Designing a minibinder against CcmA, substitution by substitution

The target is the cell shape-determining protein CcmA from Gammaproteobacteria. Its site consists mostly of beta strands and connecting loops, which offer backbone hydrogen bonds alongside hydrophobic, aromatic and acidic side chains.

Target sequence: MKNKFSENVTTLISKSTEINGDLHFSGTLEVEGKIRGNIYADPEVAAEVRIRESGLVQGEIKAPSVIVNGLVEGDIYSSEHIELAAKARVVGNVYYHLIEMVMGSEVNGSLCHRTPAELKPKQLDIQQEVQQDMQQTTVSSEIEAVVVEASKISN

Starting binder, 69 residues: GLNFKSWKDNMKYFNKKFEEVAKEFGMTLEEAEKKATRFIMEPNPKDEGKEDIYIDFEIDGKTYRYKVN

Backbone model:
């Protein structure tokens, strides 16, 4: 499989598996085990990450499609669609274009709506729309666009 | 945007819709709350900086989607 979108390929990280380090993948990645590191989808192809009930990720996830039904300790960036299933527990911020949350799921952090352009890796030079009441309170009618200061500048 | 920690932490934000569903289907508020299955926040097709928010209810094997905002 080379530079091609691989919808027919599934990578399974089984329950007994623990990975220390970053994971780069294409196609479908199913995580039942533990990943201590970041998960990055190949930017050239459609990809989906599924964190199964027994799965644990300690690090960030960047992929177009994400389904969580386990524990994620880190931020999630999903440019197309994210579902938090009933047993999902996220400790961190979720940056999304479209999100579905099933009854029972939890996020200890912020849900941050972003356009697909804001979620693409290379296009984040200007984000000065500062709405500092981003911590909470009624952010009525305004969109929080500044909370996620693309890591480009601050890194 | 809304800071959702969990479904039930935002119950008061959705109470009006739960009351409407309870009345529509002839059930108690508590019964209607138990029929809710998920909420969805998707981009508004006319203004992608804005979101449409929905709640799904499953009643007698059928799914009903109600817009909150």
């Amino acid at each position: 499989m080379k530079n091609k979108f691989s919808e027919n390929v599934t990578t399974l990280i089984s329950k007994s598996t623990e990975i220390n380090g970053d994971l780069h993948f294409s196609g479908t990645l199913e995580v039942e085990g533990k990943i201590r590191g970041n998960i990055y989808a190949d930017p050239e192809v459609a990809a989906e990450v599924r964190i199964r009930e027994s799965g644990l990720v300690q690090g960030e996830i960047k992929a177009p499609s994400v389904i969580v039904n386990g524990l994620v300790e880190g931020d999630i960036y999903s440019s197309e669609h994210i579902e938090l299933a009933a047993k999902a527990r996220v400790v961190g911020n979720v940056y999304y274009h479209l999100i579905e949350m099933v009854m029972g799921s939890e996020v200890n952090g912020s849900l941050c709506h972003r356009t697909p352009a804001e979620l693409k890796p290379k296009q984040l030079d200007i984000q000065q729309e500062v709405q500092q009441d981003m911590q909470q309170t009624t952010v009525s009618s305004e969109i929080e666009a500044v909370v996620v200061e693309a890591s480009k500048i601050s890194n | 945007g809304l800071n959702f920690k969990s479904w039930k932490d935002n119950m008061k934000y959705f109470n009006k819709k739960f009351e409407e569903v309870a009345k529509e289907f002839g059930m108690t508020l508590e019964e209607a709350e138990k029929k809710a299955t998920r909420f969805i926040m998707e981009p508004n097709p006319k203004d992608e900086g804005k979101e449409d928010i929905y709640i799904d209810f499953e009643i007698d094997g059928k799914t009903y989607r109600y817009k909150v905002n």

All structures and binding outcomes here are computed predictions, and none comes from an experiment.

At the start, the binder's first strand runs along the target, with T37, F39 and M41 making backbone hydrogen bonds to target M103, M101 and I99, respectively. Binder R38 forms a salt bridge with target E100, and P43 rests against target H97. Each mutant is built from and compared with the best design so far, which I call the template. Substitutions are always in the binder.

With K50R and E51D, the binder is predicted to hold the target less firmly. E51, on the second strand, hydrogen bonds to target Y96 and packs against Y96 and H113. Aspartate keeps the hydrogen bond and the H113 contact but loses the Y96 packing, plausibly because it is one carbon shorter. In the adjoining loop, K50 grazes target H113 and I143, while arginine finds no lasting partner. Either substitution could be responsible.

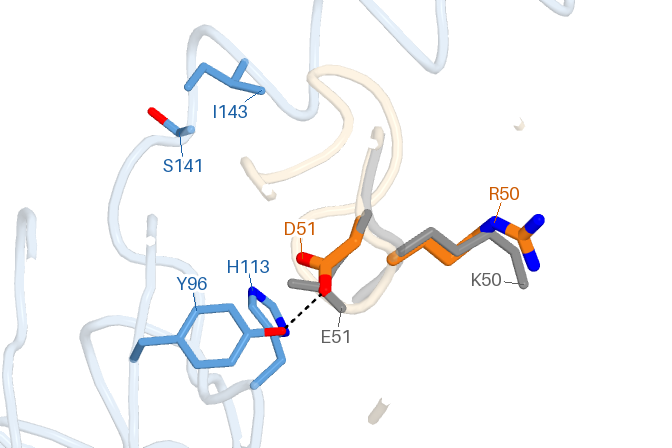
E51D and K50R, with old side chains in gray, new ones in orange, and target Y96, H113, S141 and I143 in blue. Only one of the repeated predictions is pictured each time, with dashes for its possible hydrogen bonds; only those that persist from model to model count as bonds in the text.

N15S is evaluated for its effect on binding, and the predicted call is neutral. Neither asparagine nor serine at this position in the first helix keeps in contact with the target, so the interface has little to gain or lose. The template keeps N15.

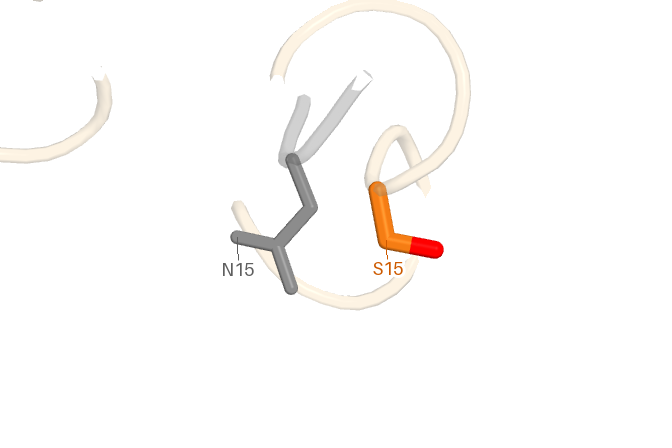
N15S, with no target residue near enough to draw.

Our model suggests that E51M hinders recognition of the target. Methionine still lies against target Y96 and H113, and reaches I143 as the pose shifts, but the hydrogen bond to Y96 is gone. A carboxylate is a good acceptor for a tyrosine hydroxyl, and extra hydrophobic contact apparently does not replace it.

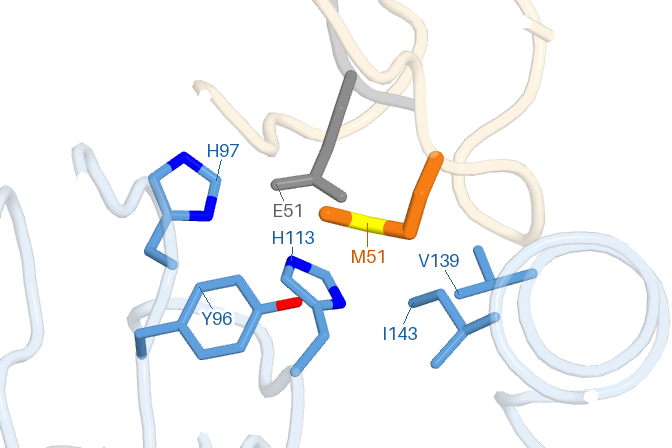
E51M among target Y96, H97, H113, V139 and I143.

With P43A, the binder is expected to hold the target far less firmly. Proline, on the first strand, packs against target H97, whereas the alanine mutant cannot be placed reliably on the target. The proline ring both provides a packing surface and restricts the backbone, and losing either property might matter.

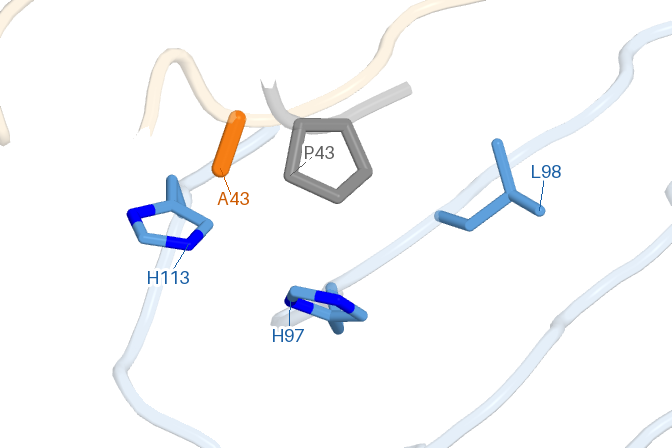
P43A beside target H97, L98 and H113.

For F39W with E51K, the computed call on binding is strongly unfavorable. Tryptophan preserves the backbone bond and packing with target M101 and adds contact with L111, but the binder moves and its M41 stops packing against target I99. Lysine reverses the charge at 51 and loses target Y96, retaining only H113. Crowding by the larger ring and loss of the Y96 bond are both plausible causes.

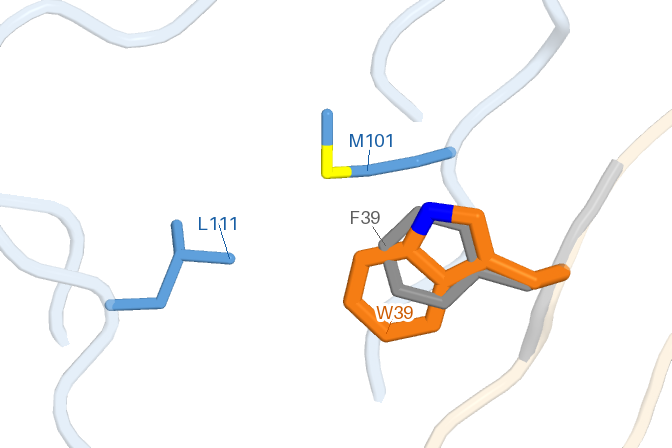
F39W with target M101 and L111.

Our model suggests that F39L with G49K enhances recognition of the target. Leucine keeps the backbone bond to target M101, although the side-chain packing there drops away. In the loop, glycine at 49 only brushes target H113, and lysine brushes H113 and T115. The pose adjusts, and binder R38 now packs against target E100 instead of V102. A smaller residue at 39 may let the strand settle better, though this pair alone cannot assign the credit. Both substitutions enter the template.

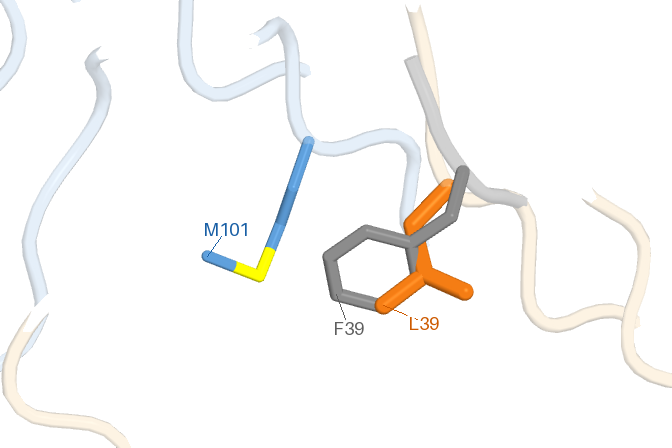
F39L next to target M101.

With K5N and W7D, the binder is predicted to hold the target about as firmly. In the template, loop residue K5 and helix residue W7 make backbone bonds to target V107 and S105, respectively, and W7 lies against target M103. In the repositioned mutant, N5 merely skims target E142, and D7 skims S141 and E142. The contacts do not explain why these losses cost so little. Neither substitution is kept.

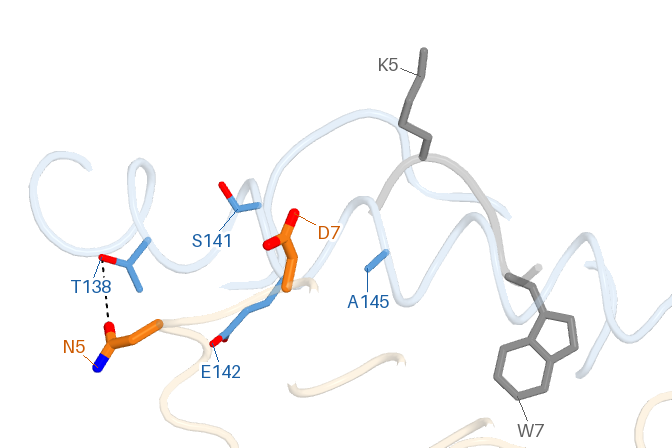
K5N and W7D near target T138, S141, E142 and A145, with the old binder laid onto the new pose.

N10I is evaluated next, and the predicted effect on binding is favorable. On the first helix, both asparagine and isoleucine make only glancing contact with target M101. However, the pose changes, and binder W7 gains packing against target V102 and a hydrogen bond to its backbone. A nonpolar side chain is a natural neighbor for methionine, so isoleucine may help seat the helix, with part of the benefit arriving through W7. The template now includes N10I.

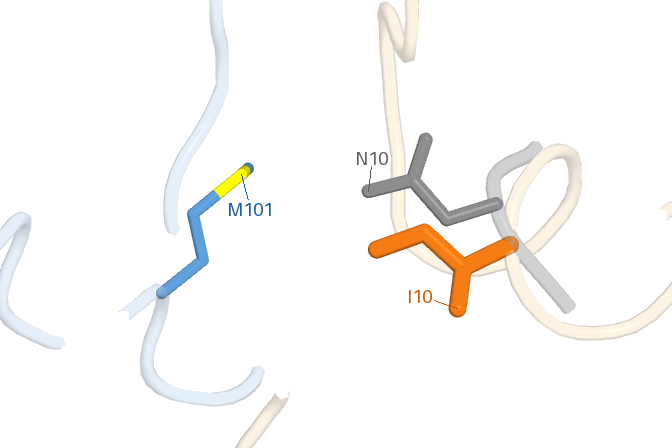
N10I beside target M101.

Our model suggests that K5H with R38I severely hinders recognition of the target. In this template K5 lightly touches target E106, V107 and N108, while R38 forms salt bridges with target E83 and E100 and packs against E100. The mutant has no dependable bound arrangement to inspect. Isoleucine cannot pair with those acids, which makes R38I a plausible cause, although its effect cannot be separated from that of K5H.

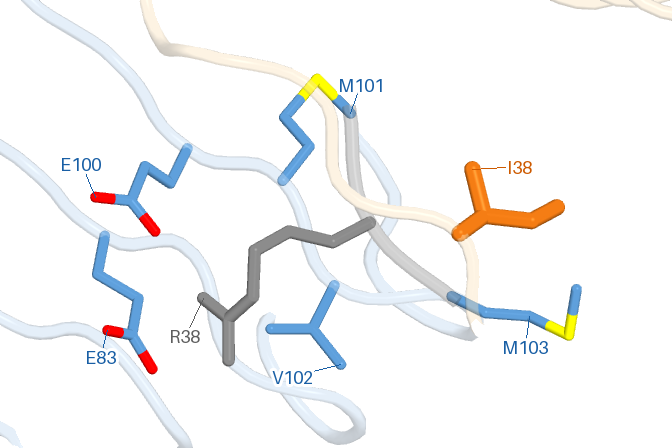
R38I with target E83, E100, M101, V102 and M103, the mutant laid onto the earlier design's pose.

With M41H and K49M, the modelled binder holds the target less firmly. On the first strand, histidine retains methionine's packing against target Y96 and I99 and the backbone bond to I99, and adds a hydrogen bond to Y96. Position 49 grazes target H113 and T115 either way. The binder moves, and its R38 packs against target V102 instead of E100. Burying a polar ring may cost more than the new bond returns, but the lost charge at 49 could also matter.

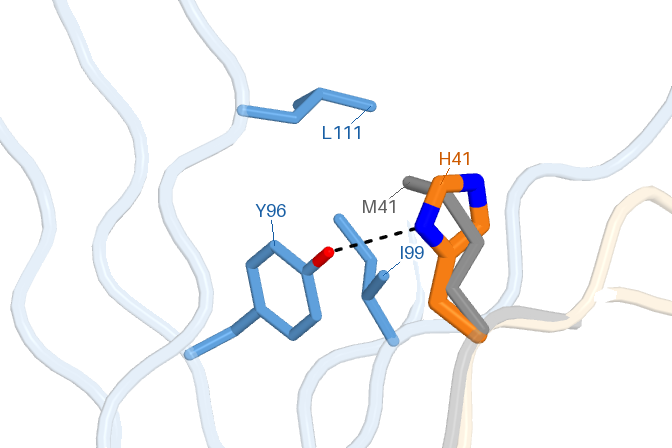
M41H with target Y96, I99 and L111, the old binder laid onto the new pose.

R38W is evaluated alone, and the computed call on binding is strongly unfavorable. Tryptophan lies against target M101 and V102, but the salt bridges to E83 and E100 disappear. The binder also shifts, and its W7 loses the hydrogen bond to target V102. This acidic patch seems to need a positively charged partner, a role that a large hydrophobic surface does not fill.

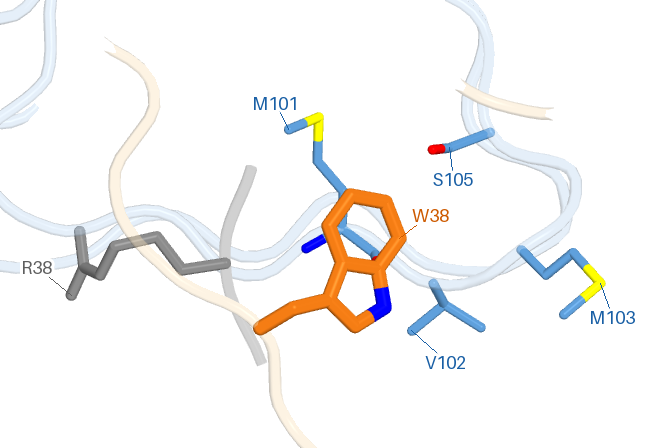
R38W with target M101, V102, M103 and S105, the old binder laid onto the new pose.

Our model suggests that A36E hinders recognition of the target. Alanine, in the loop before the first strand, just reaches target M103, while glutamate has no persistent partner. In the altered pose, binder W7 gains packing against target M101 but loses its bond to V102, R38 trades packing against target E100 for V102, and P43 loses contact with target L98. The cost appears indirect, perhaps because a negative charge near R38 disturbs how the strand sits.

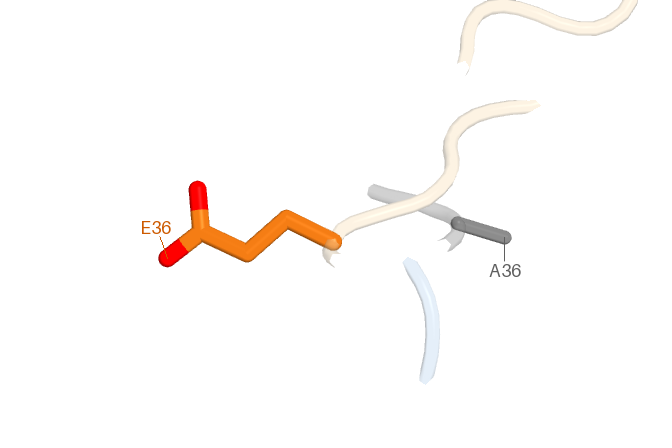
A36E, with the old binder laid onto the new pose and no target residue close enough to show.

With K50H, the binder is expected to hold the target about as firmly. Histidine gives up lysine's faint contact with target H113, which is probably worth little. Binder R38 again switches its packing from target E100 to V102, so that switch alone is a poor guide to the outcome. The template keeps K50.

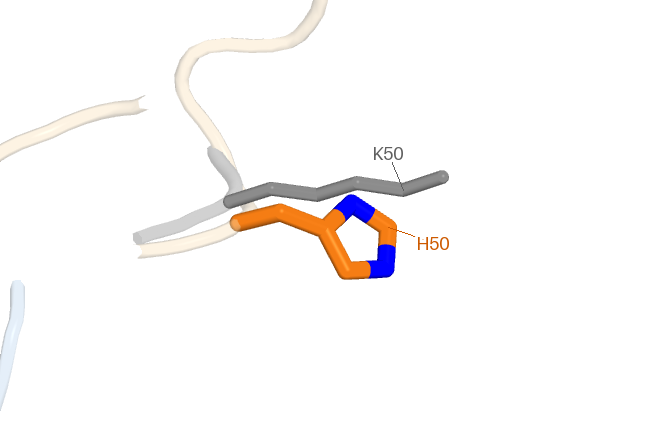
K50H, with no target residue within drawing range.

For K50Q, the predicted call on binding is neutral. The pose changes, but glutamine skims target H113 just as lysine does. The positive charge at this loop position seems dispensable, and the template is unchanged.

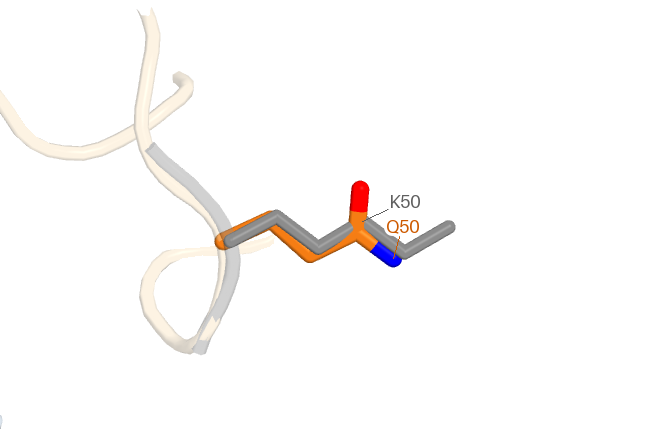
K50Q, with the old binder laid onto the new pose and no target residue near enough to draw.

Our model suggests that L2F with M27I enhances recognition of the target. Position 2, in the N-terminal loop, makes a backbone bond to target L111 with either side chain, and loop position 27 has no sustained target contact before or after. The contacts therefore do not explain the gain. Better packing within the binder is one possibility, and neither substitution can be credited separately. Both join the template.

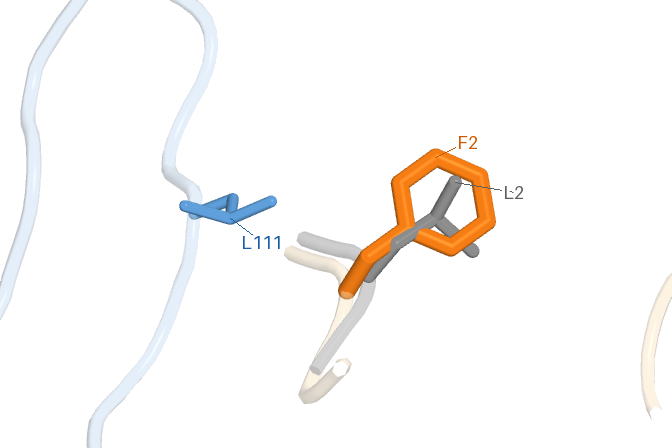
L2F beside target L111.

With F2Y, the modelled binder holds the target about as firmly. The backbone bond to target L111 remains, and binder F4 picks up packing against L111 without a clear benefit. Since position 2 engages the target through its main chain, an added ring hydroxyl plausibly matters little. The template keeps F2.

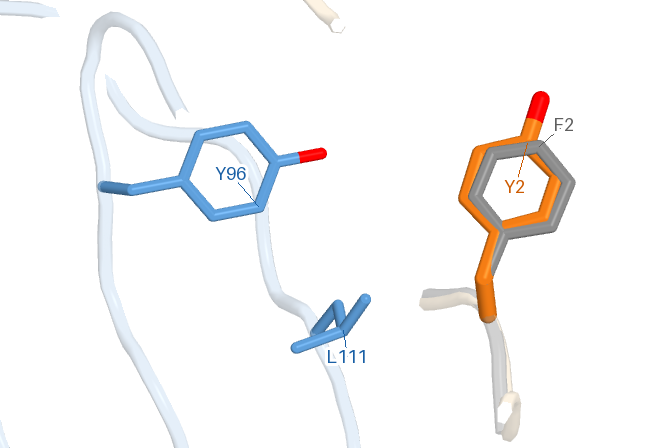
F2Y with target Y96 and L111.

L39M is evaluated for its effect on binding, and the computed call is neutral. In the current template, leucine both packs against target M101 and bonds to its backbone. Methionine keeps only the backbone bond, while binder R38 moves its packing from target E100 to V102. A flexible nonpolar side chain of similar size seems an adequate substitute, but L39 stays.

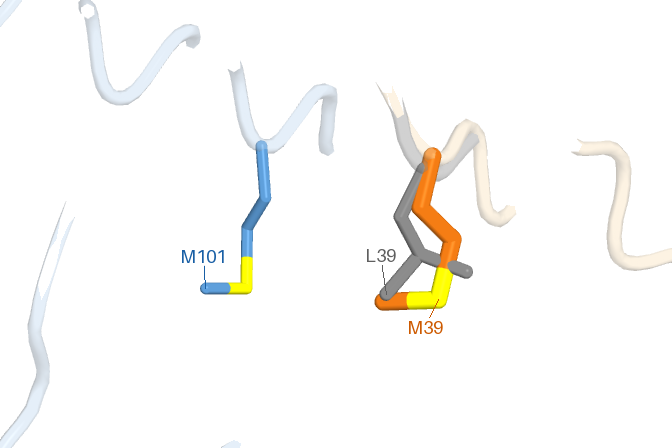
L39M next to target M101.

Our model suggests that L39F hinders recognition of the target. Phenylalanine has the same backbone bond and packing with target M101, yet binder R38 loses its packing against target E100. This reversion isolates position 39 and supports the idea that leucine contributed to the earlier gain. With methionine tolerated and tryptophan part of a much poorer mutant, I infer that a bulky aromatic ring fits less well here.

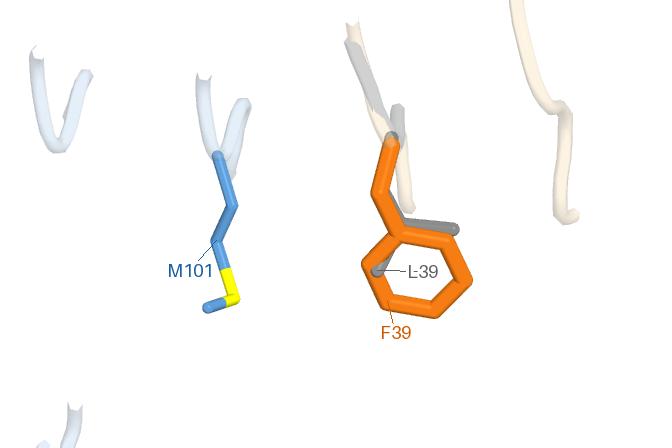
L39F beside target M101, with the old binder laid onto the new pose.

With K50Q, now on the template carrying F2 and I27, the binder is predicted to hold the target about as firmly. Both side chains only brush target H113. Binder N3 gains a hydrogen bond to target S110 and F4 gains packing against target L111, but these additions bring no clear advantage, and the substitution is not kept.

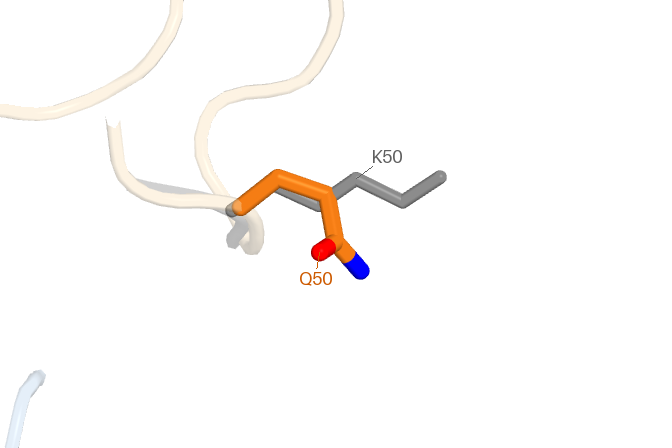
K50Q, with no target residue close enough to show.

The best design overall carries L2F, N10I, M27I, F39L and G49K. It is predicted to bind far better than the starting binder, and its interface is modelled with confidence.

Final binder: GFNFKSWKDIMKYFNKKFEEVAKEFGITLEEAEKKATRLIMEPNPKDEKKEDIYIDFEIDGKTYRYKVN

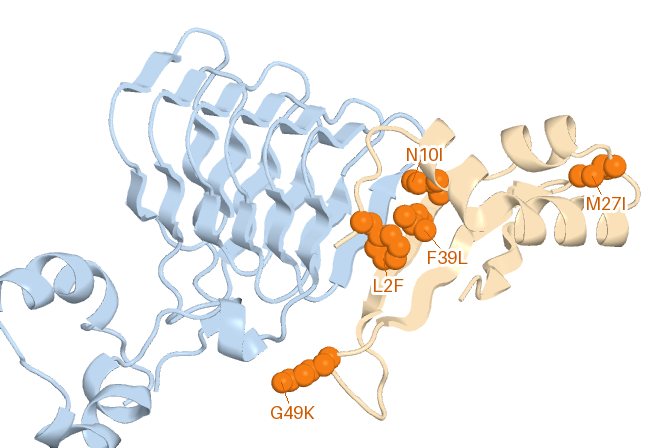
The whole final complex, with the target in pale blue, the binder in pale orange, and side chains that differ from the start as orange spheres.

The predictions favor a binder that pairs a strand with the target, using the backbones of positions 37, 39 and 41 to bond to target M103, M101 and I99. Along that strand, they favor arginine at 38 for target E83 and E100, a medium-sized nonpolar residue such as leucine or methionine at 39, methionine at 41 against target Y96, I99 and L111, and proline at 43 against target H97 and L98. Glutamate is the preferred choice at 51, where it both bonds to and packs against target Y96.

Around this core, the favored design places a nonpolar I10 against target M101 and W7 against V102 and M103, with backbone bonds from positions 2 and 5 to target L111 and V107, although an earlier template tolerates replacing K5 and W7 together. Positions 15 and 50 look permissive. The predictions argue against hydrophobic replacements for R38, alanine at 43, aromatic rings at 39, glutamate at 36 and removal of the carboxylate at 51. Histidine at 41 and aspartate at 51 are also suspect, though each appears only alongside another substitution.